# Designing a nanobody against a PqqD family chaperone

The starting design is a 118-residue nanobody set against the strands of its target, a lasso peptide biosynthesis PqqD family chaperone from Actinomycetes. All structures and binding effects here come from computation, not measurement.

Target: MTRLRSDIACCPTDEGMVLLDERNGRYWQLNATGATVLQALLDGAGPQQIADRLAATRPVPRDRAAADVTALLDRLTRCGLVVDAP

Starting design: QWQLVESGGGLVQAGGSLRLSCTASGFTIRNNIMGWYRQTAGNEREWVAFILSGGRTRYADSVKGRFTISRDNAKNTVYLQMNSLKPEDTAVYYCAANERDGDGPDHWGQGTPVTVSS

Modelled complex:
């Protein structure tokens, strides 16, 4: 189960969301799609489920939606922003 | 090509106020996250405040209620109003920014020293 690191703050913006690491003074910008995907991941939806939702509600092919979800999850993992539940 | 220039630092007694300025050149601050950081000798740089592109602000707990970040898009300048200063606020203060849509910060000013005497 994927969760944000407990010290990461989520700041909604008009264009999406900013994730803030206030301890280290770092931040990461997400667009509207990225914010939607992140919220769904945090609500417990699986990556495939999220891709299906994006493809059903947006003018985006399913393959593009799946790639976007995978790319976001990979980015969050590379940046050390998410943790798996022990 | 991107430059951030801080000014307004100096010596002030505890309880006093200072206003720091950071003027940007080579980019427009309106579309970027702007931040203030501070550093004391021998320690890592500490985050102080952010102002997001939409104007929303965030503050470190240690300065909340005492410091205010703001910006003037027409002057391409970000400010840090520092009130009720304490000796522990003594540091070199840095302005920082990121490239548009990028993660940050990745651009830094040279810093302006602030000394708060007890």
């Amino acid at each position: 189960m994927t969760r944000l690191r407990s010290d990461i703050a989520c700041c909604p913006t008009d264009e999406g969301m900013v994730l803030l690491d206030e301890r280290n003074g770092r931040y990461w910008q997400l667009n509207a799609t990225g914010a939607t995907v992140l919220q769904a991941l945090l609500d417990g939806a699986g990556p495939q489920q999220i891709a299906d939702r994006l493809a059903a509600t947006r003018p985006v092919p399913r393959d593009r939606a799946a790639a976007d979800v995978t790319a976001l999850l990979d980015r969050l993992t590379r940046c050390g922003l998410v943790v798996d539940a022990p | 090509q991107w430059q951030l220039v801080e000014s307004g630092g100096g010596l002030v007694q505890a309880g006093g106020s200072l206003r720091l300025s950071c003027t940007a050149s080579g980019f427009t601050i309106r579309n970027n996250i702007m931040g203030w950081y501070r550093q004391t000798a021998g320690n890592e740089r500490e985050w102080v405040a952010f102002i997001l592109s939409g104007g929303r602000t965030r503050y470190a707990d240690s300065v909340k209620g005492r410091f205010t970040i703001s910006r003037d898009n027409a002057k391409n300048t970000v400010y840090l109003q520092m009130n009720s200063l304490k000796p522990e606020d003594t540091a070199v203060y840095y302005c920082a920014a990121n490239e548009r849509d990028g993660d940050g910060p990745d651009h830094w000013g040279q810093g302006t020293p602030v000394t708060v005497s007890s």

Numbering runs sequentially along each chain, not by an antibody scheme. The binder's Ile33, Phe50 and Leu52 cover a patch around target Val18, Leu20 and Tyr27. Its framework residues Tyr37 and Trp47 meet target Gly25, its Arg58 pairs with target Glu22, and its CDR3 loop follows the target strand from Tyr27 to Gln29. Substitutions are always in the binder.

1. Ile33 touches target Val18, Tyr27 and Gln29, Asn98 hydrogen-bonds to Tyr27, and the Gly102 backbone bonds to Gln29. Does a variant with Ile33Val, Asn98Gly and Gly102Val bind more tightly than the start? Result: Yes, it is predicted to, and it becomes the working design. The backbones of binder Val33, Gly98 and Asp101 gain bonds to target Gln29, although Val102 loses that bond and Asp103 loses its salt bridge to target Arg75. Smaller side chains at 33 and 98 may allow a closer approach, but no substitution is isolated.

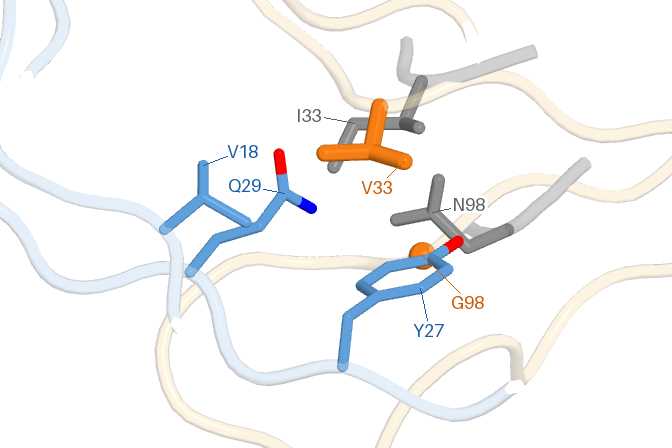
Ile33Val and Asn98Gly by target Val18, Tyr27 and Gln29, with old side chains gray, new ones orange and target residues blue. These views use one predicted model apiece and draw its polar contacts as dashes; the text goes by what most predictions agree on, which may be fewer bonds.

2. Ser53 only grazes target Thr13. Would you call Ser53Asp better, worse or a tie? Result: A predicted tie, so the working design stands. Asp53 hydrogen-bonds to Thr13, but repulsion from nearby target Glu15 may cancel the benefit.

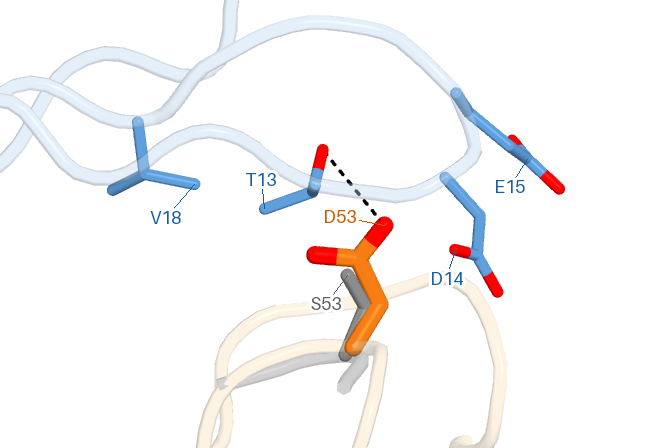
Ser53Asp beside target Thr13, Asp14 and Glu15.

3. Phe50 rests on target Leu20, Gly25 and Tyr27, while the Gly104 backbone bonds to target Arg26 and Tyr27. What do Phe50His and Gly104Arg do to engagement? Result: Much weaker engagement is predicted, and neither is kept. No reliable pose emerges, so lost hydrophobic contact and crowding at 104 are only guesses.

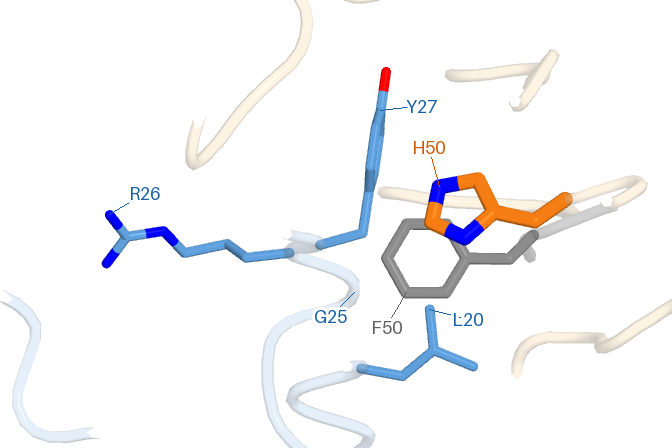
Phe50His beside target Leu20, Gly25 and Tyr27.

4. Asp103 forms a salt bridge with target Arg26 and touches Trp28 and Cys79. Does Asp103Leu retain, exceed or fall short of the working design's binding? Result: It exceeds it in the prediction and is carried forward. Leu103 gives up the salt bridge, keeps a backbone bond to Arg26, and lies against Arg26, Trp28 and Cys79. This largely nonpolar surface probably suits leucine better than a charge that must shed water.

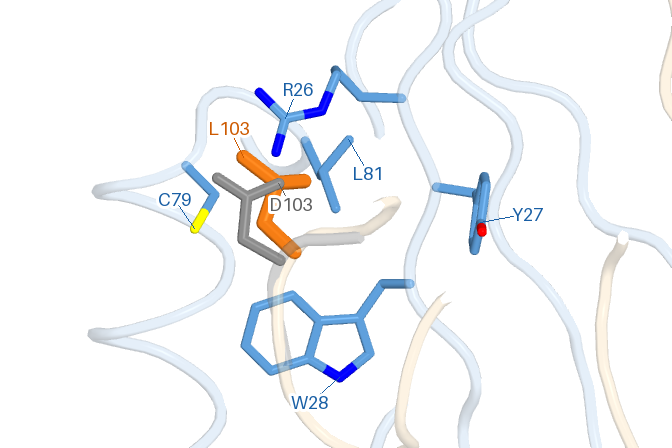
Asp103Leu among target Arg26, Trp28 and Cys79.

5. Arg58 touches target Leu20 and pairs with Glu22, Val102 brushes target Tyr27 and Trp28, and Gly104 bonds to the target strand. Do Arg58Trp, Val102Tyr and Gly104Met favour or disfavour complex formation? Result: It is strongly disfavoured in the model, and the variant is dropped. It has no dependable placement; the added bulk or the removed charge could be responsible.

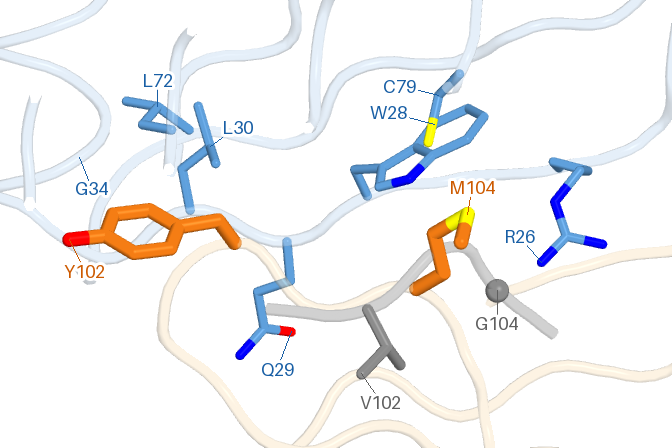
Gly104Met and Val102Tyr near target Arg26, Trp28 and Gln29.

6. Ser53 and Arg56 make only faint contact with target Thr13 and Cys11, respectively. Do Ser53Asp and Arg56Gln strengthen the binder's hold? Result: No, predicted binding stays roughly where it was, and neither is adopted. Asp53 again bonds to Thr13, while Gln56 finds no lasting partner, suggesting that Arg56 contributes little.

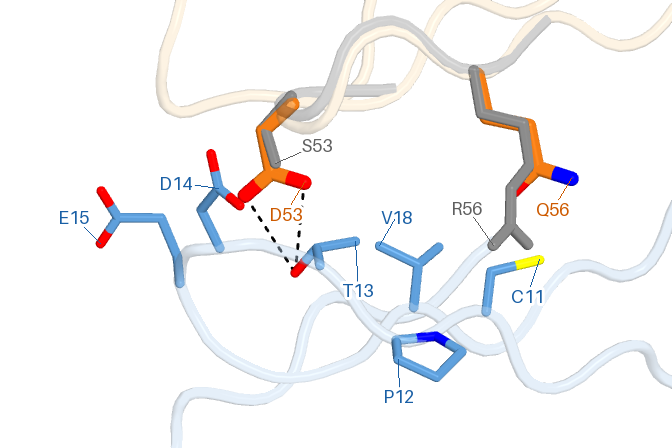
Ser53Asp and Arg56Gln near target Cys11, Thr13 and Glu15.

7. Arg56 skims target Cys11, and Gly104 pairs backbone to backbone with target Tyr27. Do Arg56Trp and Gly104Ile give tighter binding? Result: No, far looser binding is predicted, so the working design stays. The pose is too uncertain to read, but branched isoleucine may resist a backbone shape that glycine adopts easily.

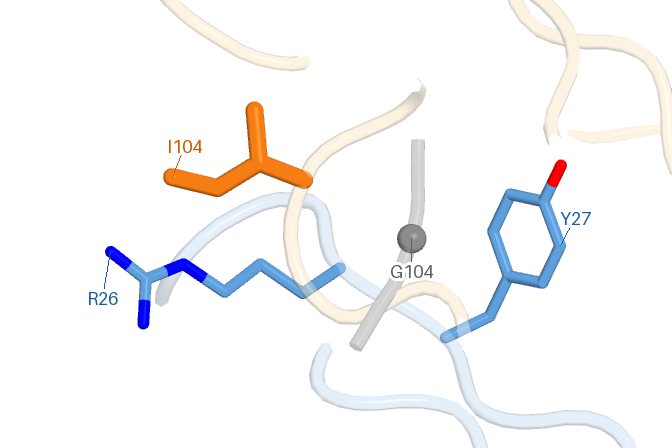
Gly104Ile beside target Arg26 and Tyr27.

8. Asn32 lightly touches target Gln29. Is Asn32Ser better, worse or a tie? Result: A computed tie, and it is not kept. Ser32 is equally peripheral, which may explain the indifference. Elsewhere, binder Glu99 gains a backbone bond to Gln29, while contacts with target Glu15 are lost.

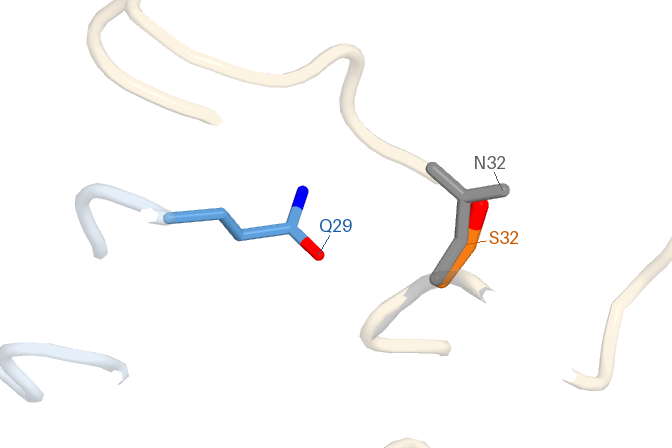
Asn32Ser beside target Gln29.

9. Phe50 covers target Leu20, Gly25 and Tyr27, and the Gly98 backbone bonds to target Tyr27 and Gln29. What do you expect of Phe50Leu with Gly98Arg? Result: Weaker engagement is predicted, and both are discarded. Leu50 no longer reaches Gly25, and Arg98 leans on Tyr27 but loses the Gln29 bond, as does binder Val33. A smaller residue at 50 and a larger one at 98 may shift the fit.

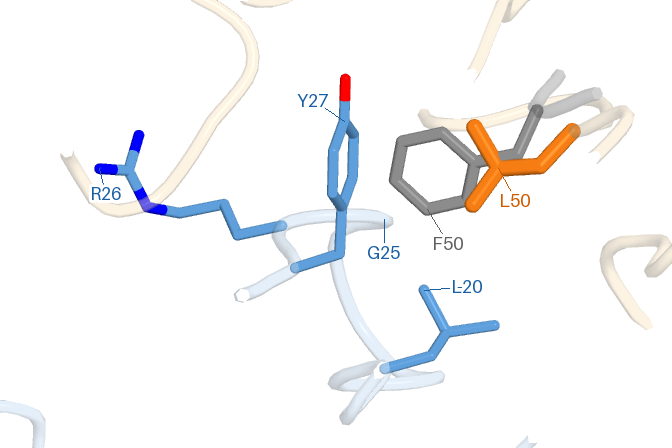
Phe50Leu beside target Leu20, Gly25 and Tyr27.

10. Arg56 grazes target Cys11, Gly98 bonds to target Tyr27 and Gln29, and Leu103 sits on target Arg26, Trp28 and Cys79. With Arg56Gly, Gly98Asn and Leu103Asp, does binding match, exceed or fall short of the working design's? Result: It is predicted to fall far short, and nothing is kept. Gly56 has no stable contact, Asn98 bonds to Tyr27 and Gln29, and Asp103 bonds to Trp28 but leaves Arg26 and Cys79. The polar bonds apparently cannot replace the earlier fit.

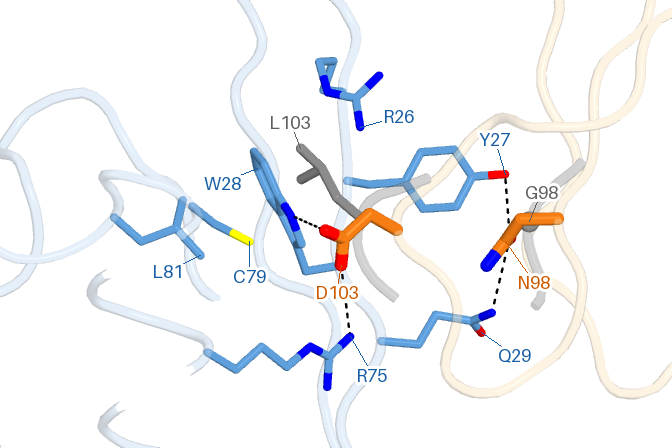
Leu103Asp and Gly98Asn near target Tyr27, Trp28, Gln29 and Cys79.

11. Gly98 and Asp101 both bond through their backbones to target Gln29, which Glu99 only brushes. Is complex formation favoured by Gly98Tyr, Glu99Asp and Asp101Ser? Result: It is heavily disfavoured in the prediction, and the working design stands. There is no trustworthy pose to explain why, though tyrosine may not fit at 98.

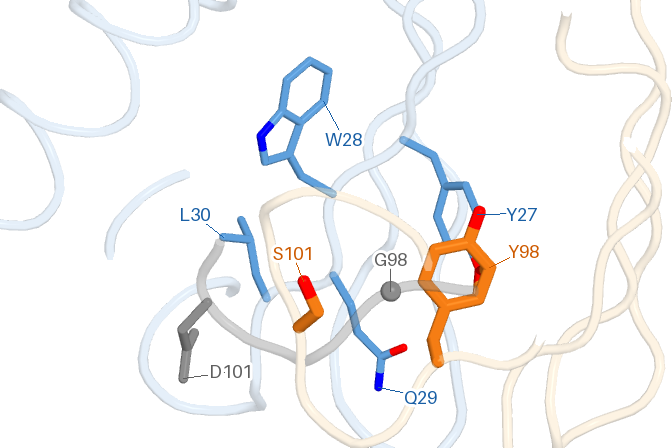
Gly98Tyr and Asp101Ser along target Tyr27 to Leu30.

12. Gly98 bonds to target Tyr27 and Gln29, and Pro105 rests against target Arg26 and Tyr27. Do Gly98Thr and Pro105Gln strengthen the hold? Result: No, modelled binding gets much weaker, and both are dropped. The complex settles into no clear arrangement. Adding a side chain at 98 and removing proline's rigidity could each disturb CDR3.

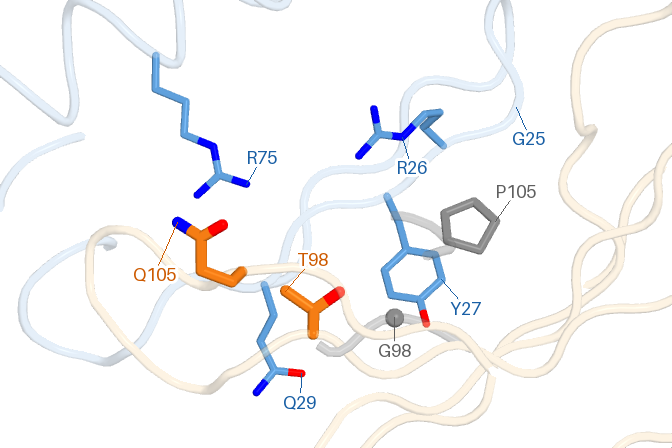
Gly98Thr and Pro105Gln near target Arg26, Tyr27 and Gln29.

13. Ser53 still scarcely reaches target Thr13. With Leu103 in place, does Ser53Asp alone give tighter binding? Result: No, predicted binding is about as tight, so serine stays. Asp53 bonds to target Thr13 and the Glu15 backbone, but binder Arg100 loses its salt bridge to Glu15, perhaps an even trade.

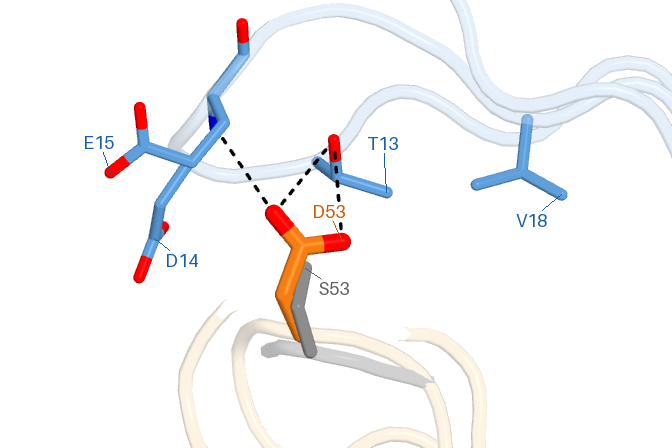
Ser53Asp with target Thr13, Asp14, Glu15 and Val18.

14. Ser53 grazes target Thr13, while Arg100 pairs with target Glu15 and bonds to the Leu30 backbone. Is Ser53Asp with Arg100Tyr better, worse or a tie? Result: Better by prediction, and both enter the working design. Tyr100 lies against target Glu15, Gln29, Leu30 and Asn31. Asp53 bonds to the backbones of target Asp14 and Glu15 despite their like charges. Since Ser53Asp alone ties, the tyrosine's broad packing probably makes the difference, though it may need Asp53 alongside.

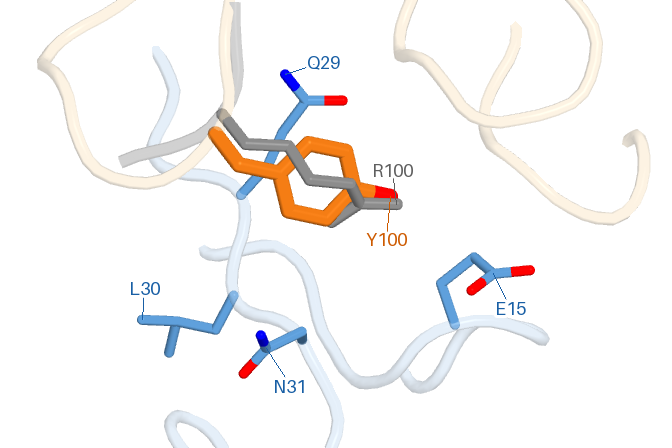
Arg100Tyr among target Glu15, Gln29, Leu30 and Asn31.

15. Asp53 holds the target loop from Thr13 to Glu15, and the Gly104 backbone bonds to target Arg26 and Tyr27. What follows from Asp53Glu and Gly104Glu? Result: Much weaker predicted engagement, so neither is kept. Glu53 loses the loop hydrogen bonds yet stays near negatively charged target Asp14. Glu104 gains a salt bridge to Arg26 but loses its backbone bonds, suggesting that a charge pair cannot make up for these losses.

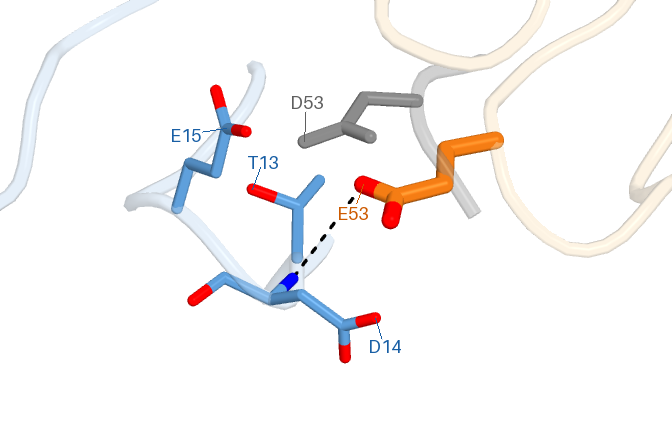
Asp53Glu beside target Thr13, Asp14 and Glu15.

16. Val33 touches target Val18, Tyr27 and Gln29, Tyr100 covers target Glu15 and Gln29 to Asn31, and Leu103 meets target Arg26, Trp28 and Cys79. Does a variant with Val33Ile, Tyr100Lys and Leu103Asp retain, exceed or fall short of the working design's binding? Result: It falls far short in the model and is set aside. Ile33 loses the backbone bond to Gln29, and Lys100 hardly reaches the target. Asp103 bonds to Trp28 and pairs with target Arg75, which seems not to repay the lost packing.

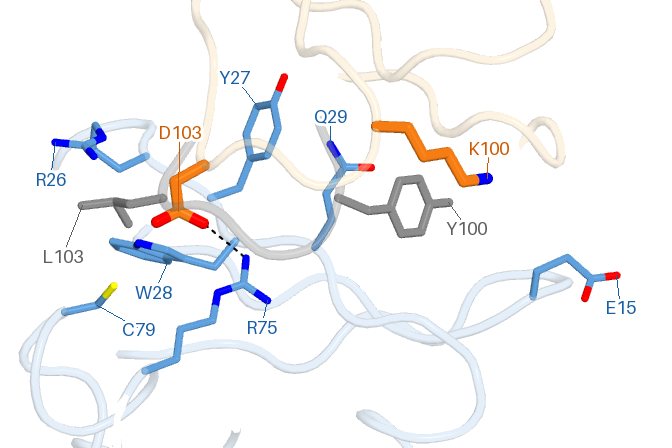
Leu103Asp and Tyr100Lys near target Glu15, Trp28, Gln29 and Arg75.

17. Val33 and Pro105 both touch target Tyr27, and Leu103 lies on target Arg26, Trp28 and Cys79. Do Val33Asn, Leu103Asp and Pro105Trp favour the complex? Result: They are predicted to disfavour it greatly, and the working design is unchanged. No credible pose shows the cause, but polar groups on nonpolar patches and bulk at 105 are plausible.

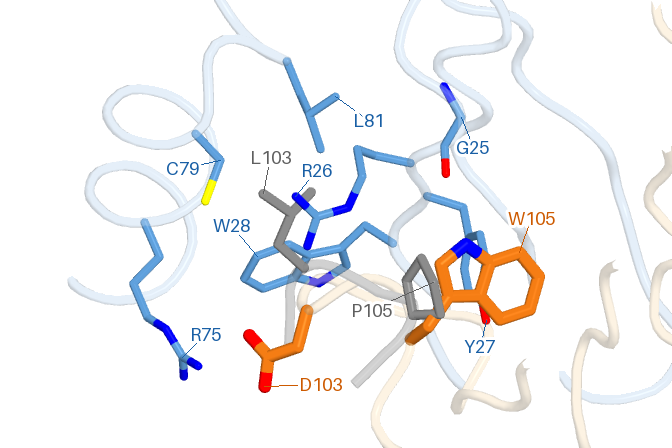
Leu103Asp and Pro105Trp, laid onto the earlier design's pose, near target Arg26, Tyr27 and Trp28.

The best design overall comes from trial 14 and is predicted to bind far better than the start. It carries Ile33Val, Ser53Asp, Asn98Gly, Arg100Tyr, Gly102Val and Asp103Leu.

Final design: QWQLVESGGGLVQAGGSLRLSCTASGFTIRNNVMGWYRQTAGNEREWVAFILDGGRTRYADSVKGRFTISRDNAKNTVYLQMNSLKPEDTAVYYCAAGEYDVLGPDHWGQGTPVTVSS

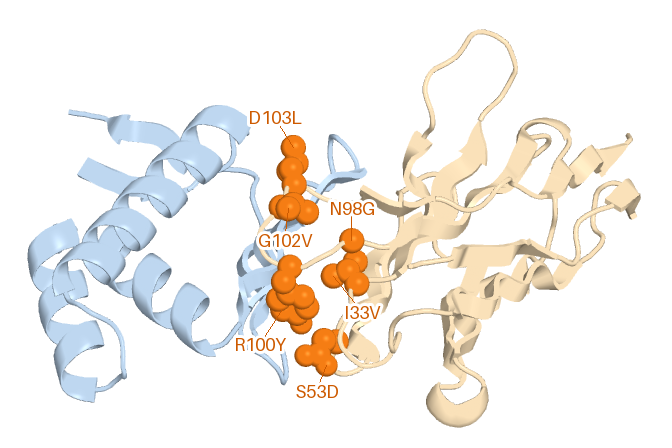
The final complex, with the target pale blue, the binder pale orange and side chains that differ from the start as orange spheres.

So what does this target want? The predictions favour a CDR3 whose backbone hydrogen-bonds along target Arg26 to Gln29, with glycine at binder positions 98 and 104. Every variant replacing either glycine fares worse, though always with other substitutions present.

Around that backbone they favour nonpolar and aromatic packing: a compact valine at 33 and phenylalanine at 50 by target Tyr27, leucine at 103 on target Trp28 and Cys79, and tyrosine at 100, here accompanied by Asp53. Binder Tyr37, Trp47, Arg58 and Pro105 complete the interface but are not tested singly, while positions 32 and 56 seem to matter little. The predictions argue against bulk at 98 or 104, aspartate at 103, and giving up packing or backbone bonds for a salt bridge.